Researcher: The target is a SnoaL-like domain-containing protein from Micromonosporaceae, and the site spans helices, a strand and nearby loops. The binder is a nanobody, with both chains numbered sequentially.

Target sequence: MSGTAEVVAFYAQSWINCDPGAVRRVIAGDAEIEWNLDQAVDDEELVQTLQRIAAFADSVTIVSTTCAGDRASLVYDCEAPFGTARMAEFVTVADGAVSEIRQVYDVVALRRYFPGLLDED

Starting nanobody: EVQLVESGGGVVQPGGSLRLSCAASGFTFSDHIMYWYRQAAGIERELIASILPEGPAYYVDSVKGRFTISRDNSENTMYLQMNSLRAEDTGLYYCASQNLFLTTIRRGEFLYWGQGTLVTVSS

In silico complex, binder last:
Amino acid sequence: MSGTAEVVAFYAQSWINCDPGAVRRVIAGDAEIEWNLDQAVDDEELVQTLQRIAAFADSVTIVSTTCAGDRASLVYDCEAPFGTARMAEFVTVADGAVSEIRQVYDVVALRRYFPGLLDED
Amino acid sequence: EVQLVESGGGVVQPGGSLRLSCAASGFTFSDHIMYWYRQAAGIERELIASILPEGPAYYVDSVKGRFTISRDNSENTMYLQMNSLRAEDTGLYYCASQNLFLTTIRRGEFLYWGQGTLVTVSS
Repeated sequence: MSGTAEVVAFYAQSWINCDPGAVRRVIAGDAEIEWNLDQAVDDEELVQTLQRIAAFADSVTIVSTTCAGDRASLVYDCEAPFGTARMAEFVTVADGAVSEIRQVYDVVALRRYFPGLLDED
Repeated sequence: EVQLVESGGGVVQPGGSLRLSCAASGFTFSDHIMYWYRQAAGIERELIASILPEGPAYYVDSVKGRFTISRDNSENTMYLQMNSLRAEDTGLYYCASQNLFLTTIRRGEFLYWGQGTLVTVSS
């Protein structure tokens, strides 16, 4: 397994296991984070959102991980009691840390199956 | 059967050093992230260090520069070198592991745990 693949797997398992401290340590302090391509967020917002998904889900399945150089993509199926929401992340790794995250998620599924997650506005 | 057995704990004076070991069996060691946790009396167990199979180690700020996590994949063993020990380092130290390559993770099914080894830092 490449160094990028190991870092990315640790990142994913850290948030899926509800370990916000580990997530914060594997994400670079100046990481660039975007949700659905048009909303920049900070690492605190990312951690809180991922923690809420992981705490509510019955299970999370990593459907695929693809690595090329210092970049990776992951697809997750987040299974909740009444249905599944799919999420994807595109990440860049530098110096053993995640330096860039772009998230794409199914807004309808998340609103329907993860109560209160996207209602914070 | 997965087993994690910690050793190397003991009583040490402030400023002293200890080396903890965690012997692992029942799984492919080189596929697992390895962790050290500690628990002081009356406090929740806290993650203090982690190490990936081939690479980076991660530390909480309170132990950075004083503690070094390492692993020997050929011996299925992880280590924690603890230098410049302080009274606040006193606690029960646990080895933990998780398969890095799991594809489905169910809520409540996280880590394999050892039984712990006690470290006491006192005058």

Modeller: However plausible they seem, all the structures and binding effects here are computed, not measured.

Researcher: Is the variant with L to V at nanobody position 52, in CDR2, a poorer binder than the start?

Modeller: Yes, it is predicted to be poorer. Valine is shorter, but neither design has a reliable pose, so contacts cannot explain why.

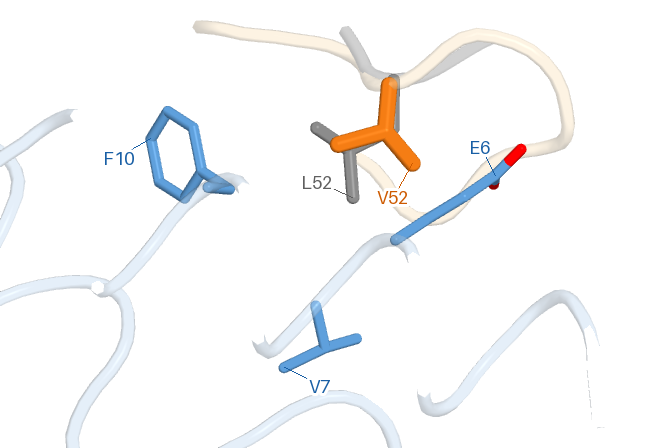
L to V at position 52, with the old side chain gray, the new one orange, and target E6, V7 and F10 blue. Dashes in these pictures mark polar contacts in a single prediction; the description keeps to bonds found in a majority of the models.

Researcher: Does Y to R at position 35, in CDR1, make the nanobody less sticky?

Modeller: Yes, less sticky in the prediction. A positive charge replaces an aromatic ring, again without a dependable pose to interpret.

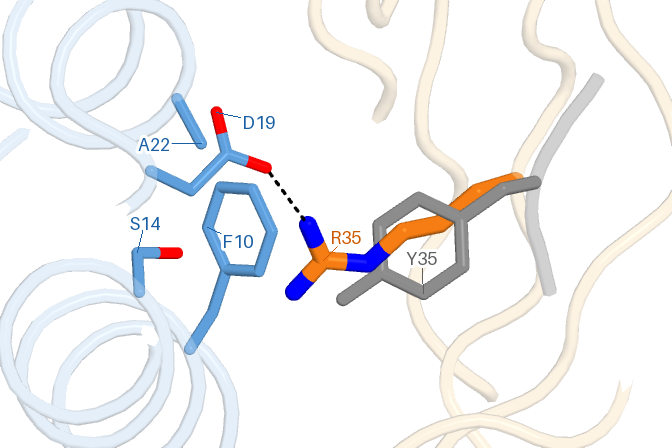
Y to R at position 35, with target F10, S14, D19 and A22.

Researcher: What happens with Y to L at position 58, Q to L at 98 and R to K at 107 together?

Modeller: Predicted binding goes down. The pose remains uncertain, and these CDR2 and CDR3 substitutions cannot be judged separately.

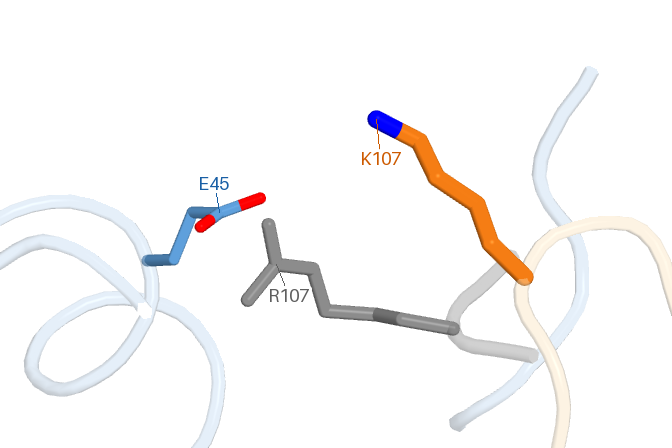
R to K at position 107, with target E45 and the old binder overlaid on the new pose.

Researcher: How would you classify the effect of N to S at position 99, in CDR3?

Modeller: Predicted binding is greatly increased, making this the best design so far. A credible pose emerges, with the backbone of S99 hydrogen-bonding to target Q13. The smaller side chain may help the loop settle in this sequence.

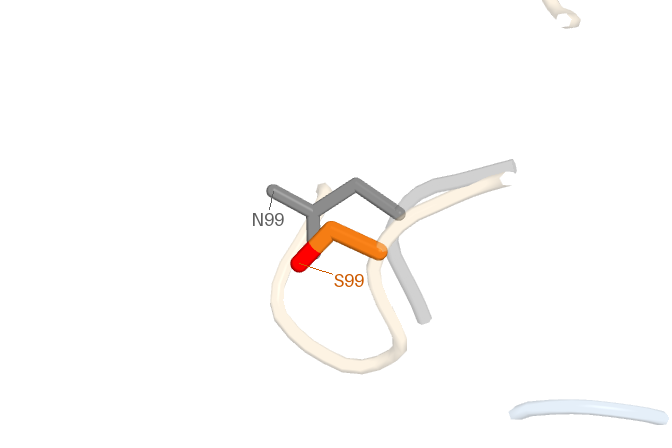
N to S at position 99, with no target residue close enough to draw.

Researcher: Building on that, should I expect F to Y at position 101 to boost binding?

Modeller: No, expect a decline. Either ring rests against target M1. Nanobody Q98 gains a hydrogen bond to target N17 and L100 reaches target A9, so the contacts leave the decline unexplained.

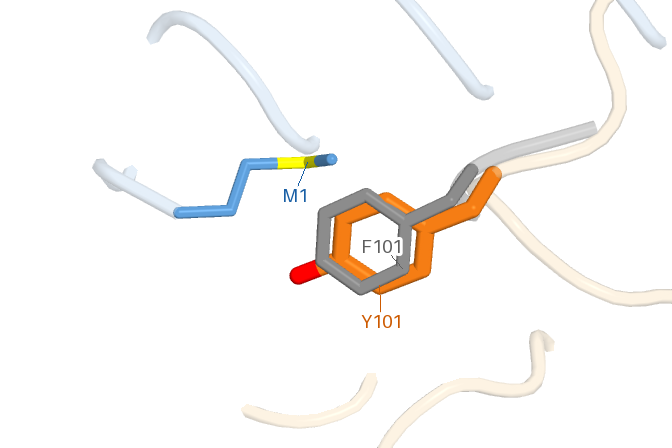
F to Y at position 101, with target M1.

Researcher: Does the variant with S to Y at position 99 bind less or more avidly?

Modeller: Less avidly, as modelled. The backbone bond to target Q13 survives, but nanobody L100 leaves target M1 and, along with F101, meets target A9. The bulky ring may shift the loop.

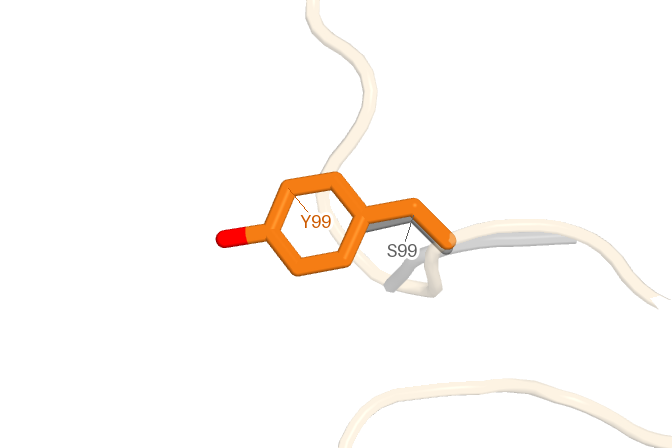
S to Y at position 99, with no target residue close enough to draw.

Researcher: Does T to F at position 103 give a poorer binder?

Modeller: Yes, far poorer by prediction. T103 pairs its backbone with that of target I62, whereas the variant has no reliable pose. Threonine's branched shape may suit this strand pairing.

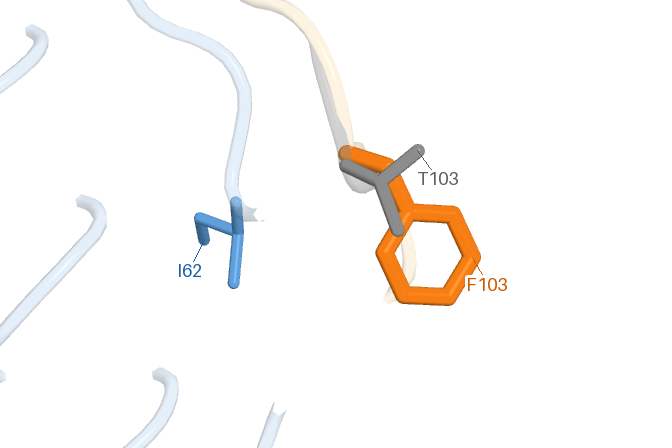
T to F at position 103, with target I62.

Researcher: Is the nanobody less sticky with R to W at position 107?

Modeller: Yes, it is predicted to be much less sticky. Arginine hydrogen-bonds to the backbone of target A55 and A57. Rigid tryptophan probably cannot reproduce those bonds, and the pose becomes uncertain.

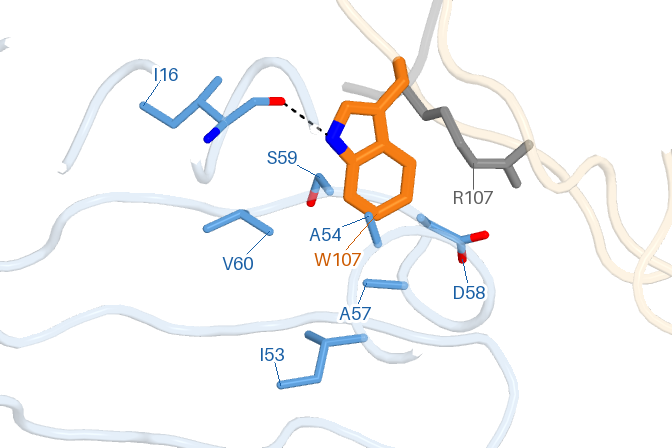
R to W at position 107, with target residues including A54, A57 and D58.

Researcher: What happens to binding with L to I at position 100?

Modeller: It is predicted to go up, and the substitution is kept. Isoleucine retains packing against target M1 and E6, adding contact with A9 and a backbone hydrogen bond to Q13. Branching nearer the backbone may fit this helix better.

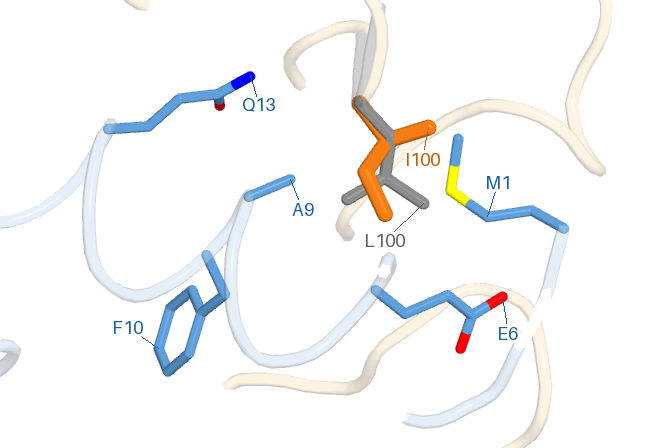
L to I at position 100, with target M1, E6, A9, F10 and Q13.

Researcher: Classify the combination of F to L at position 101, T to M at 103 and F to Y at 110.

Modeller: Computed binding is greatly decreased, with no trustworthy pose. Beforehand, F101 touches target M1, T103 pairs with target I62, and F110 lies against target Q13 and N17. No single substitution can be blamed.

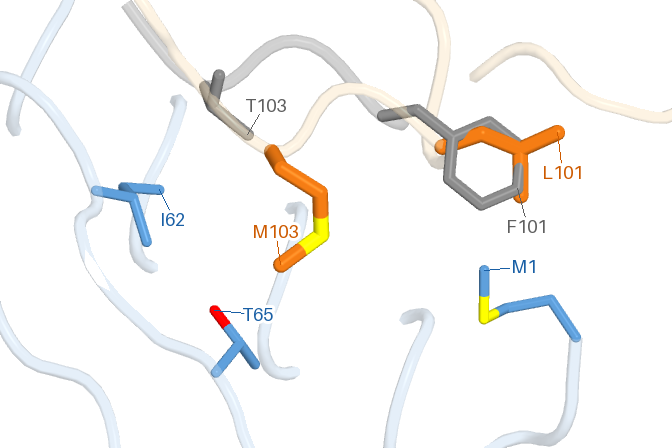
T to M at position 103 and F to L at 101, with target M1, I62 and T65.

Researcher: Should I expect a boost from P to T at position 53, in CDR2?

Modeller: No, expect a steep decline. Proline sits against target E6, and threonine leaves no convincing pose. Proline's rigidity may hold this loop in shape.

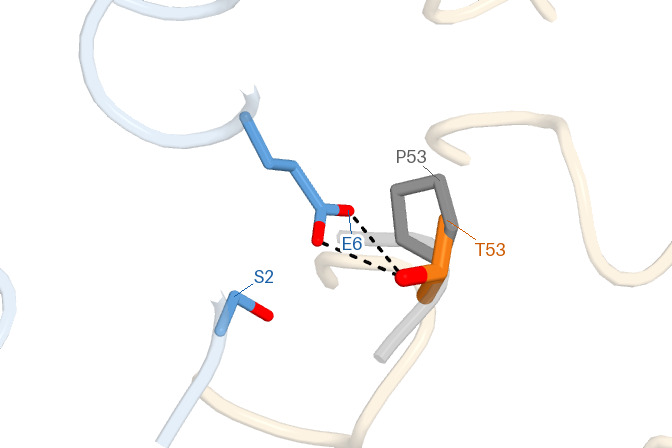
P to T at position 53, with target S2 and E6.

Researcher: With E to T at position 109, in CDR3, does it bind less or more avidly?

Modeller: Far less avidly, in the prediction. Neither residue touches the target consistently, so direct contacts do not explain the loss.

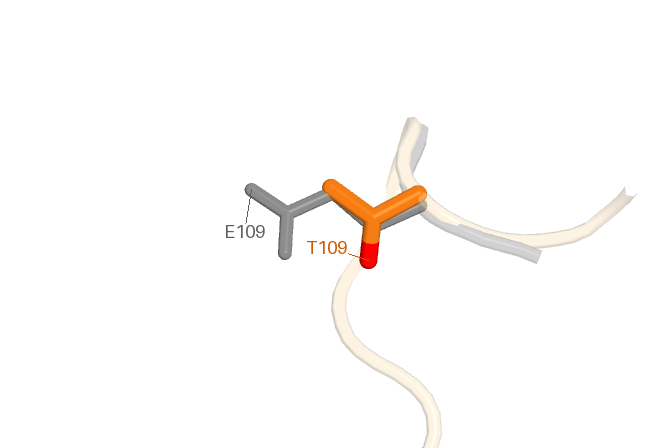
E to T at position 109, with no target residue close enough to draw.

Researcher: Is it a poorer binder with Y to E at position 35, E to H at 54 and F to H at 110?

Modeller: No, it is predicted to be roughly equivalent, and is not kept. H54 replaces a like-charge encounter with target E6 by a hydrogen bond, but position 35 trades packing against target F10 for a negative charge near target D19. H110 bonds to target N17 without touching Q13, and nanobody R107 loses its bonds to the target backbone. Gains and losses may cancel.

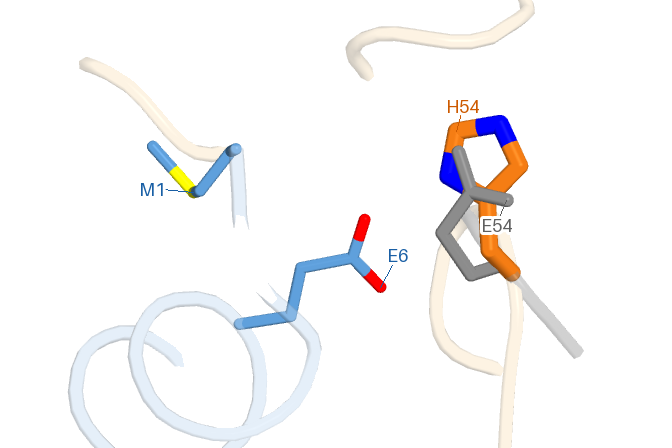
E to H at position 54, with target M1 and E6.

Researcher: Does P to R at position 56, in CDR2, make it less sticky?

Modeller: No, it is modelled as stickier and becomes the best design so far. Proline only grazes target E6. Arginine hydrogen-bonds to the backbone of target D95 and lies against G96, probably thanks to its longer reach.

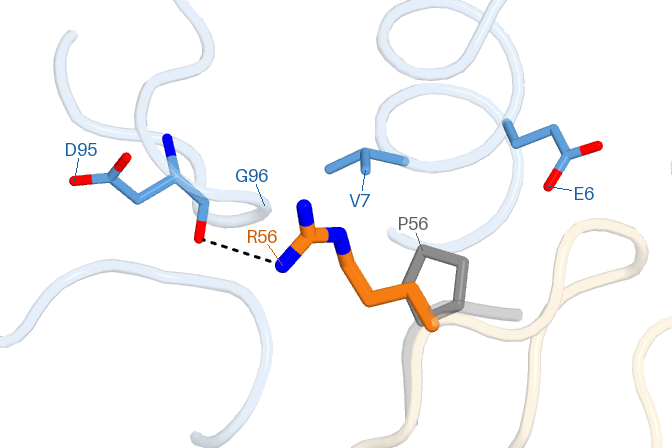
P to R at position 56, with target E6, V7, D95 and G96.

Researcher: What happens with E to S at position 54, S to N at 99 and L to G at 111?

Modeller: Predicted binding goes up, and all three are kept. S54 retains the backbone bond to target E6, adds another hydrogen bond and removes a likely repulsion. N99 preserves the backbone bond to target Q13, so asparagine is tolerated in this setting. Position 111 makes no lasting contact either way. Nanobody Q98 gains bonds to target Q13 and N17, while F110 leaves Q13. The credit cannot be divided.

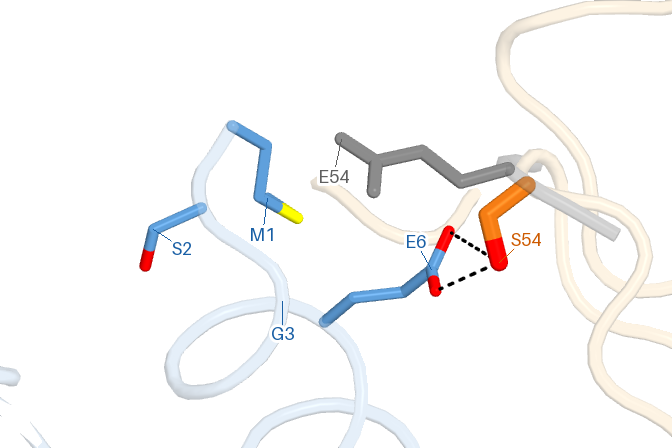
E to S at position 54, with target M1, S2, G3 and E6.

Researcher: Classify the effect of L to Q at position 102, in CDR3.

Modeller: Predicted binding is essentially unchanged, and leucine stays. Both residues bond to target Q13 through their backbone, which may explain the tolerance, although nanobody Q98 loses its own bond to Q13.

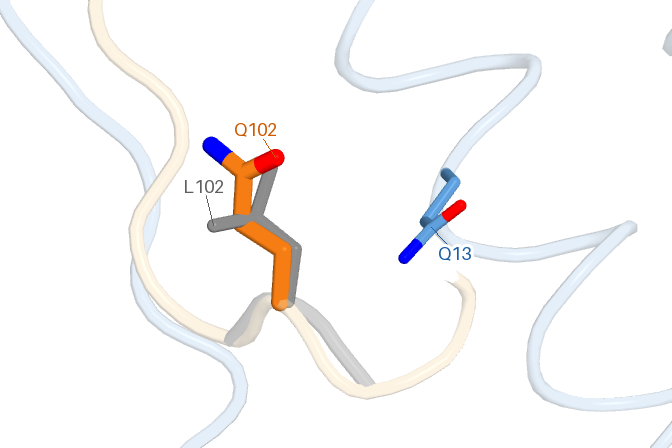
L to Q at position 102, with target Q13.

Researcher: Does the variant with L to P at position 52 bind less or more avidly?

Modeller: Far less avidly, as computed, and without a reliable pose. Leucine nestles against target E6, V7 and F10. Since valine also fares worse in the starting design, leucine's reach may matter, and proline may additionally distort the backbone.

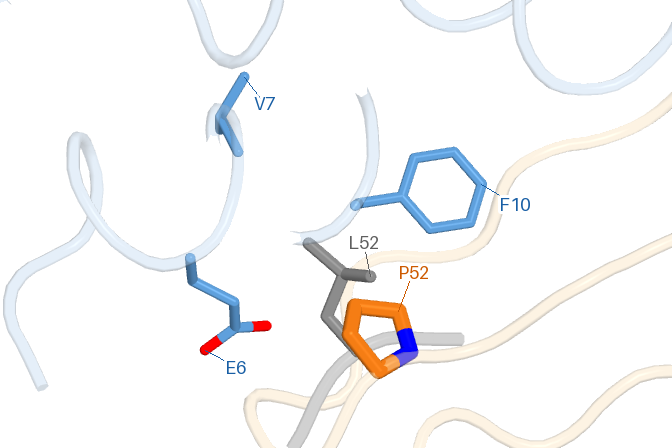
L to P at position 52, with target E6, V7 and F10.

Researcher: Which design is best overall?

Modeller: It carries S54, R56, I100 and G111, with position 99 back to asparagine, and is predicted to bind far better than the start.

Its sequence: EVQLVESGGGVVQPGGSLRLSCAASGFTFSDHIMYWYRQAAGIERELIASILPSGRAYYVDSVKGRFTISRDNSENTMYLQMNSLRAEDTGLYYCASQNIFLTTIRRGEFGYWGQGTLVTVSS

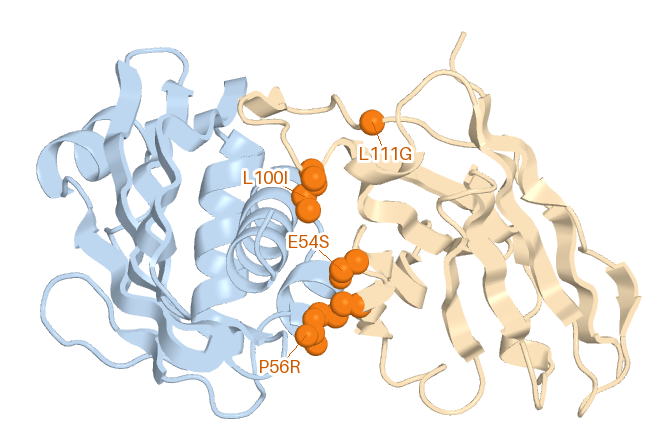
The final complex, with the target pale blue, the binder pale orange and side chains differing from the start as orange spheres.

Researcher: What does this target want from a binder?

Modeller: The predictions favor hydrophobic cover for target F10, supplied by nanobody I33, Y35, L52 and Y58, and isoleucine at 100 against target M1, E6 and A9. Beside target E6, they favor proline at 53 and possibly a neutral hydrogen-bonding residue at 54. Arginine at 56 suits the target loop around G96.

In CDR3, backbone bonds engage target Q13, while T103, I105 and R107 pair with the target strand at I62, V60 and D58. R107 also forms a salt bridge with target D58, as does framework D61 with target R25.

The predictions argue against large aromatics at nanobody positions 99, 103 and 107, tyrosine at 101 and shorter residues at 52. They also favor glutamate over threonine at 109, even without a steady target contact.